A binder for this diguanylate cyclase from Alteromonas faces a chemical problem: the site mixes leucines and aromatic rings with charged side chains, and covering the oily parts risks taking water away from the charged ones. All structures and binding effects described here are computed predictions, not measurements.

The target sequence is: MKDDKLDLFPSLLLVSDLDSGNINFCNKDALDLLGYSREGVTDSNVSNIISRASLIFFESYVRPSLLDSGRFSELQLTVITAQHERIPILANVILHGEQLYWSMHTAKSRDKLYQELIEVRDSLELKTDELTLLSRLDPLTNLLNRRAASADIRKLLDQVNRKFVPVSFLLIDIDFFKNINDKHGHDIGDEVIGVLSHTLKTATRKTDVVARWGGEEFLIVLYNSTQDNARLYCKYLHERIAELRYSRADNITVSIGVTQIPMPQHNTVLQVETLIKEADDALYRAKGEGRNRTIFHTDRHAKI

The starting binder, a three-helix minibinder of 66 residues, is: DEFEEKLQEALDKAKKLKKKLKNGEKWTDSDYFELAKVSQALFQLYKKVSGKDKEYFRELLKGFKE

Predicted structure:
């Protein structure tokens, strides 16, 4: 950033993209508080620097208000530093163009009542985070969480490296899930995730991996599954999901990105991260081509 | 009157969240959203608090912590 004047302000200043949450700018005070270098912050997202409760509140309540009125004042947030410290922040946010301009101040106060409010909130969030770290299962769905699924997949890849078996990776994302939460609330969003998760679980075998990979993302790893088998499976899955019932009349659809473990070659090393990236790229294309579909990483026209 | 009702309502919601944790249950996204709503509501009440209501507020938080 070439404008050193913004570094002179005794406020925490930050600019982020409205839709993606990517951070484009932090002034010196913001960088110092967050514990990031100026270069490091360009790889960061607002979702990575605020608590989960702050993020969900922002997405469900603050964002609609910003889209309607162009600003939000006195937003209470918890910031998470690079050192994993929790810092209470009071923010004013302005929407201009497709960017959010944040003016933030630490909520340091000698007022004991305010500090007690912060302590109540923080102690509850830290405890639930602790319980999550100790579990292999996602609390809403009882599917594997991302951490546990990654560990199981690494073991699977070690086995495939010794004796090849065809394996397919399916990354699944609920179409327009944010709209469901915006329209019906998070209780209904949780219901949708629950019914989808049950469908995915019943559609897999014991040897398969089925996990909640993100908030609205799921991963299925089909053991001993050729690309042709995965195509038929995805078709079946779309049909099952189209028949789902929950407490609202809205249809649910998903987009699926698929990749296949390559045939073993001399000195080939299989990595979970590479396979997930391939599936994610295919998923991105499925969303871009109209959603409610499956794209394979190897599909030629999808690469263009 | 209105202050005390809103404060009690917010803390009752927080107690439900605390009870889930005591039972070994992890929070869903709806629980996180509820915490954020409660936190924001408590902050708005804090901004308005004065005199006798401030002492009442502090007593209720003290009881909630234990």

Substitutions are always in the binder, and each variant is made from, and compared with, the best design so far.

Does the A36G variant hold on to the target more tightly? The prediction says yes. A36, in helix 2, rests against target F57, which glycine only grazes, and binder K65 also leaves target V120. Lost contacts do not explain a gain, though removing the methyl group may let the helix settle better. A36G is carried forward.

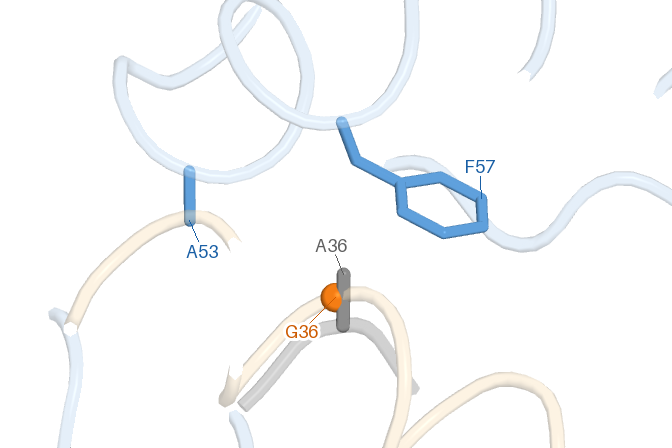
A36G near target A53 and F57, with the old side chain gray, the new one orange and target residues blue. Dashes in these pictures mark polar contacts in a single prediction; the discussion ignores those that don't recur across predictions.

Should F43Y be avoided? Not necessarily; it is predicted to be neutral. Either ring at this helix 2 position lies against target E74, Q76, L90 and Y114. Tyrosine adds a hydrogen bond to E74, perhaps only repaying the cost of taking its hydroxyl out of water. F43 stays.

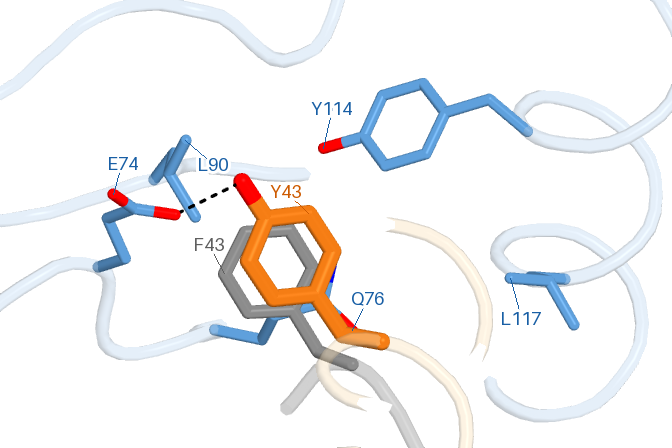
F43Y among target E74, Q76, L90 and Y114.

Does a variant with F33W, K37F and R58K bind more tightly than the best design so far? No, modelled binding is essentially unchanged. In helix 2, W33 keeps target F57 but loses S60, Y61 and H186, while F37 touches target F57 as lysine did. In helix 3, K58 trades a salt bridge with target E116 for contact with L113. Gains and losses could be cancelling, and none of the three is kept.

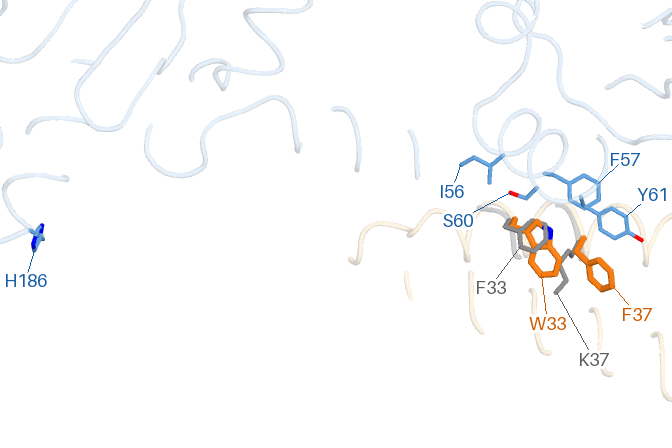
F33W and K37F near target F57, S60, Y61 and H186.

Do K26D, D29E and F57Q together hurt or help? They hurt predicted binding badly, leaving no reliable bound arrangement to inspect. Beforehand, loop residue K26 touches target P139, D29 in helix 2 forms salt bridges with target R52 and R212, and binder F57 in helix 3 covers target L113 and L117. Glutamine is a poor chemical match for those leucines, but no single substitution can be blamed. All are dropped.

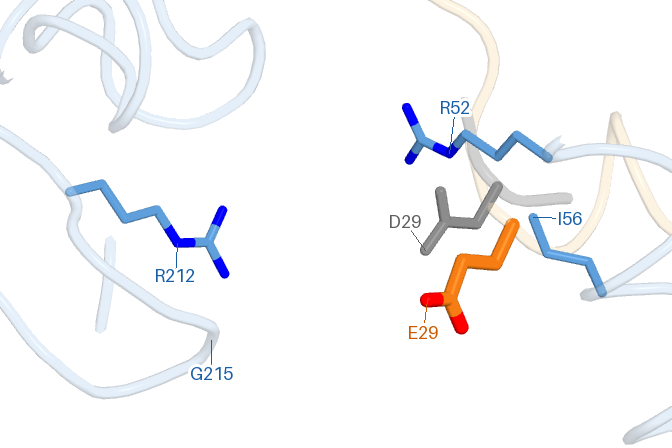
D29E near target R52, I56 and R212.

Does the L21V variant grip the target more firmly? Seemingly not; its predicted grip stays similar. L21, in helix 1, reaches target L124, K127 and T128, whereas the shorter valine reaches only K127. The lost contacts appear to cost little, and the variant is set aside.

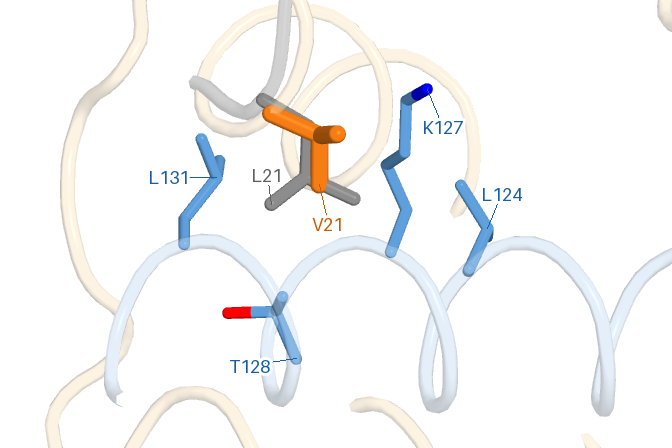
L21V beside target L124, K127 and T128.

Is L21I a substitution to avoid? No, it boosts predicted binding. Isoleucine keeps leucine's contacts with target L124, K127 and T128 and adds L131. It branches like valine but is as large as leucine, a combination that may fit this stretch of target helix better than either. L21I is carried forward.

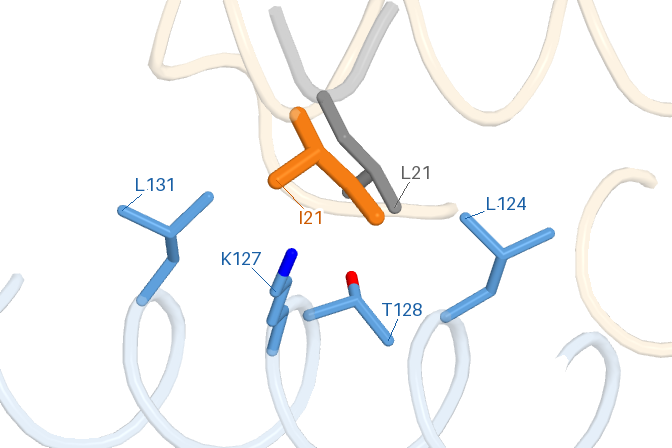
L21I beside target L124, K127, T128 and L131.

Does V49G bind more tightly than the best design so far? No, computed binding hardly moves. Neither residue at this loop position makes lasting contact with the target. Binder K54 loses its salt bridge with target D111, which suggests that this pairing is dispensable. V49 stays.

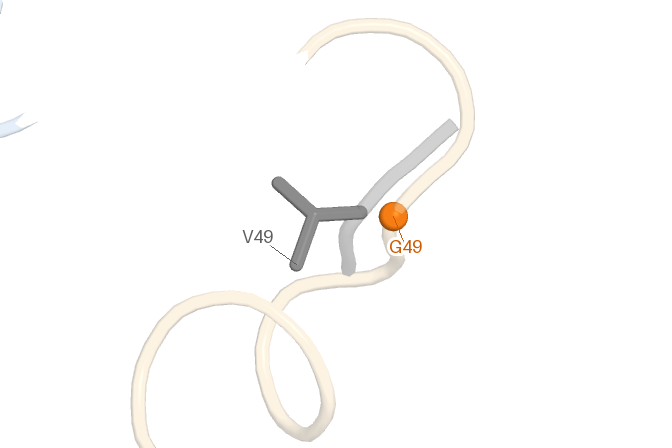
V49G, with no target residue close enough to draw.

Does G24P hurt or help? It hurts, with a large predicted loss. Proline presses on target L131, which this loop glycine only brushes, but binder I21 loses target T128 and L131, and binder K26 loses target P139. New contacts from binder L35 to target L124 and binder S39 to target Q76 do not compensate. Proline's rigid ring probably forbids a backbone shape the loop needs. G24 stays.

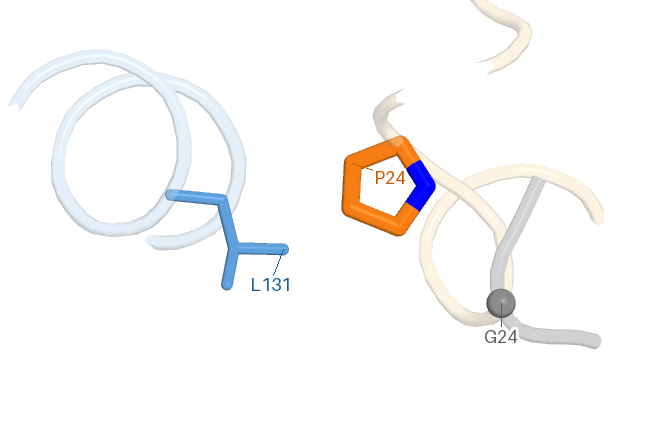
G24P near target L131, with the old binder laid onto the new pose.

Does the D29L variant hold the target more tightly? Seemingly not; its predicted grip loosens greatly. D29 forms a salt bridge with target R52 and touches I56, although it sits near the like-charged D190. Leucine keeps I56 and reaches target S135 and P139, but cannot pair with arginine. Binder Y32 also shifts its hydrogen bond to the backbone of target D129. The charge pairing likely matters more than added oily contact, so D29 stays.

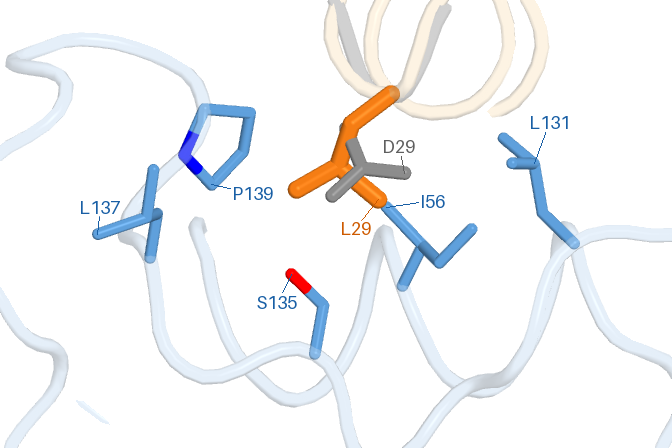
D29L near target I56, S135 and P139, with the old binder laid onto the new pose.

Should T28S be avoided? Not necessarily; the model finds it neutral. Neither side chain holds a consistent target contact from this loop position. Binder I21 loses target L131 without evident penalty, so that contact alone may not explain isoleucine's earlier advantage. T28 stays.

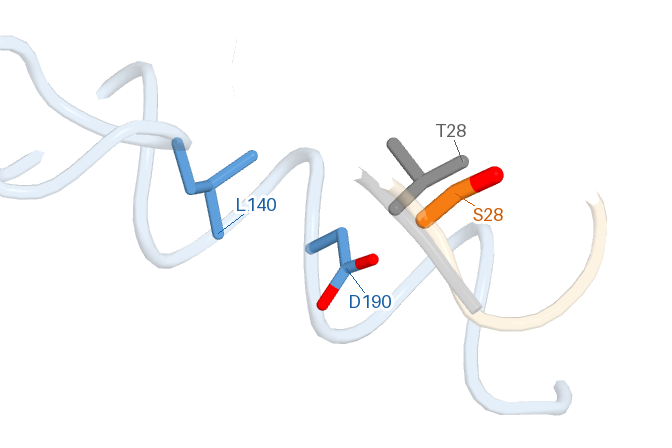
T28S near target L140 and D190.

Does a variant with A14L, K26A and K37F bind more tightly than the best design so far? Yes, it is predicted to. L14, in helix 1, merely skims target V120 and L124. A26 gives up lysine's contact with target S135 and its hydrogen bond to the L137 backbone, but keeps T132 and P139 and gains L131. F37 extends from target F57 to Y61, plausibly a good aromatic match, and binder S30 gains a hydrogen bond to target D190. K37F was also in a neutral combination, and nothing isolates the cause here. All three are carried forward.

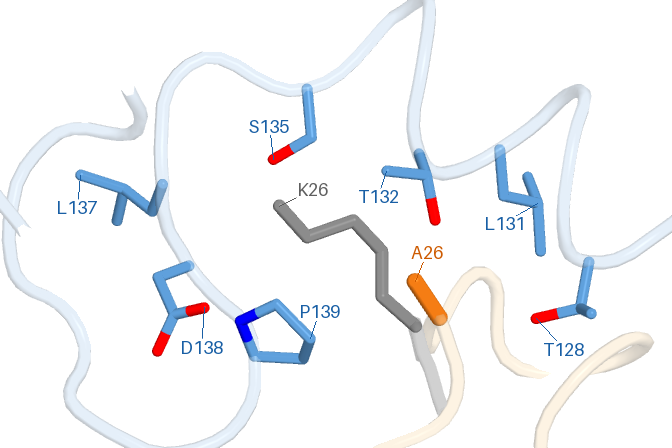
K26A near target L131, T132, S135, L137 and P139.

Does Y46F help or hurt? Neither, by prediction. Phenylalanine loses the hydrogen bond from this helix 2 position to target D111, yet still lies against D111, L113, Y114 and L117. The ring seems to matter more than the hydroxyl. Y46 stays.

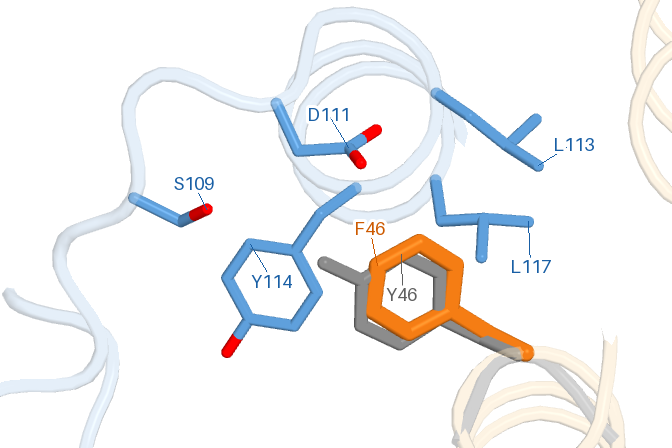
Y46F among target D111, L113, Y114 and L117.

Does a variant with Y46Q, F57E and R58K cling more tightly? Seemingly not; its modelled grip is far weaker. Q46 keeps only target Y114. Binder E57 loses target L117 and brings a negative charge near D111, while position 58 stays marginal to target L113. Stripping both rings from a leucine patch is a likely cause, though the substitutions are not separated. None is kept.

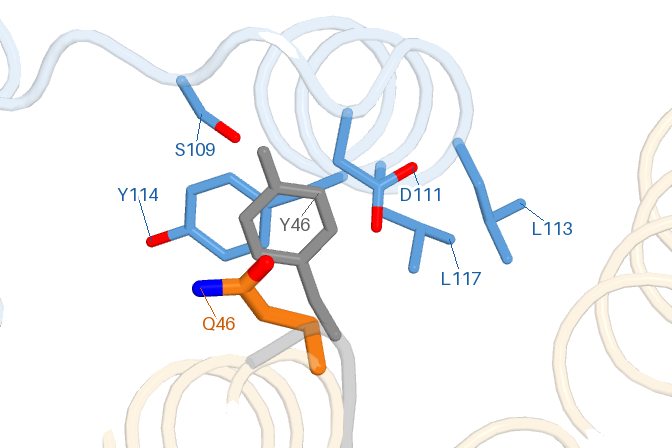
Y46Q near target D111, L113, Y114 and L117.

Should F43Y be avoided in the present background? Not necessarily; it is again neutral in the prediction. Tyrosine keeps target Q76, L90 and Y114 and hydrogen-bonds to E74, while binder I21 and A26 lose target L131 and binder F33 loses target I56. The added bond brings no evident net gain, and F43 stays.

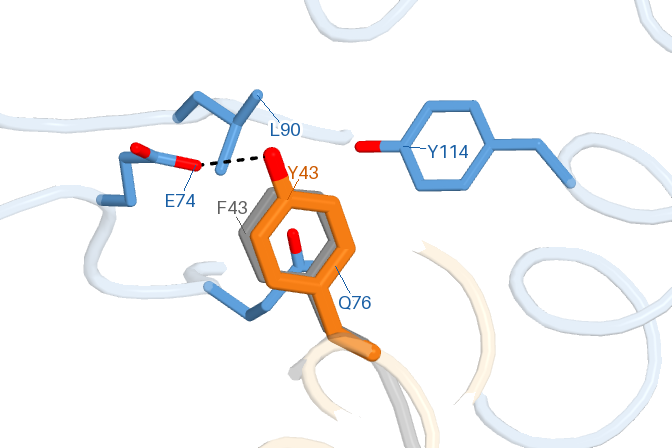
F43Y among target E74, Q76, L90 and Y114.

Does W27L bind more tightly than the best design so far? No; predicted binding is weaker. Leucine at this loop position keeps the contact and backbone hydrogen bond with target T128 but loses L124. Binder L35 picks up that leucine, while binder I21 and A26 lose target L131. The broad tryptophan ring probably supports the fit of the whole loop, so W27 stays.

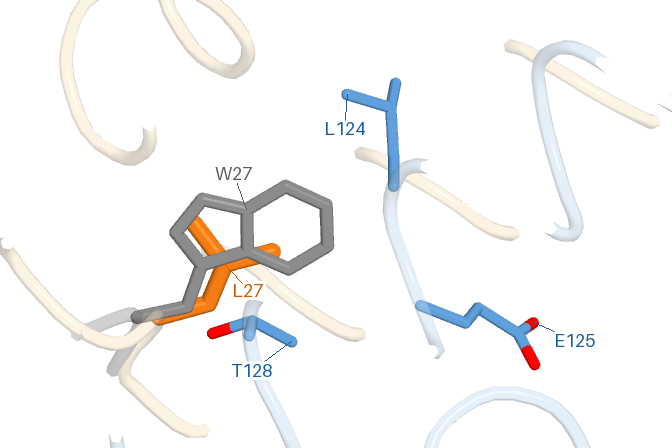
W27L near target L124, E125 and T128.

The best design overall carries A14L, L21I, K26A, A36G and K37F. It has a confidently modelled interface and is predicted to bind far better than the start.

Its sequence is: DEFEEKLQEALDKLKKLKKKIKNGEAWTDSDYFELGFVSQALFQLYKKVSGKDKEYFRELLKGFKE

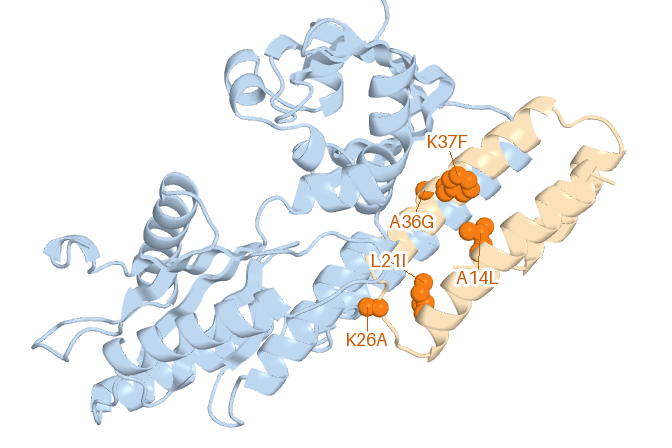
The final complex, with the target pale blue, the binder pale orange and side chains that differ from the start as orange spheres.

For this target, the predictions favor oily and aromatic coverage together with a well-placed negative charge. Along target L124 to L131, they favor isoleucine at binder position 21 and tryptophan at 27, with glycine at 24 in the loop between. Aspartate at binder 29 suits target R52. Near target F57 and Y61, they favor glycine at binder 36 and, less certainly, phenylalanines at 33 and 37. Rings at binder 43, 46 and 57 cover target L90, L113, Y114 and L117, with a hydroxyl optional at 43 and 46. L14 and A26 have support only in combination with F37. The predictions argue against proline at 24, leucine at 27 or 29 and, on evidence from combined substitutions alone, polar replacements for the rings at 46 and 57.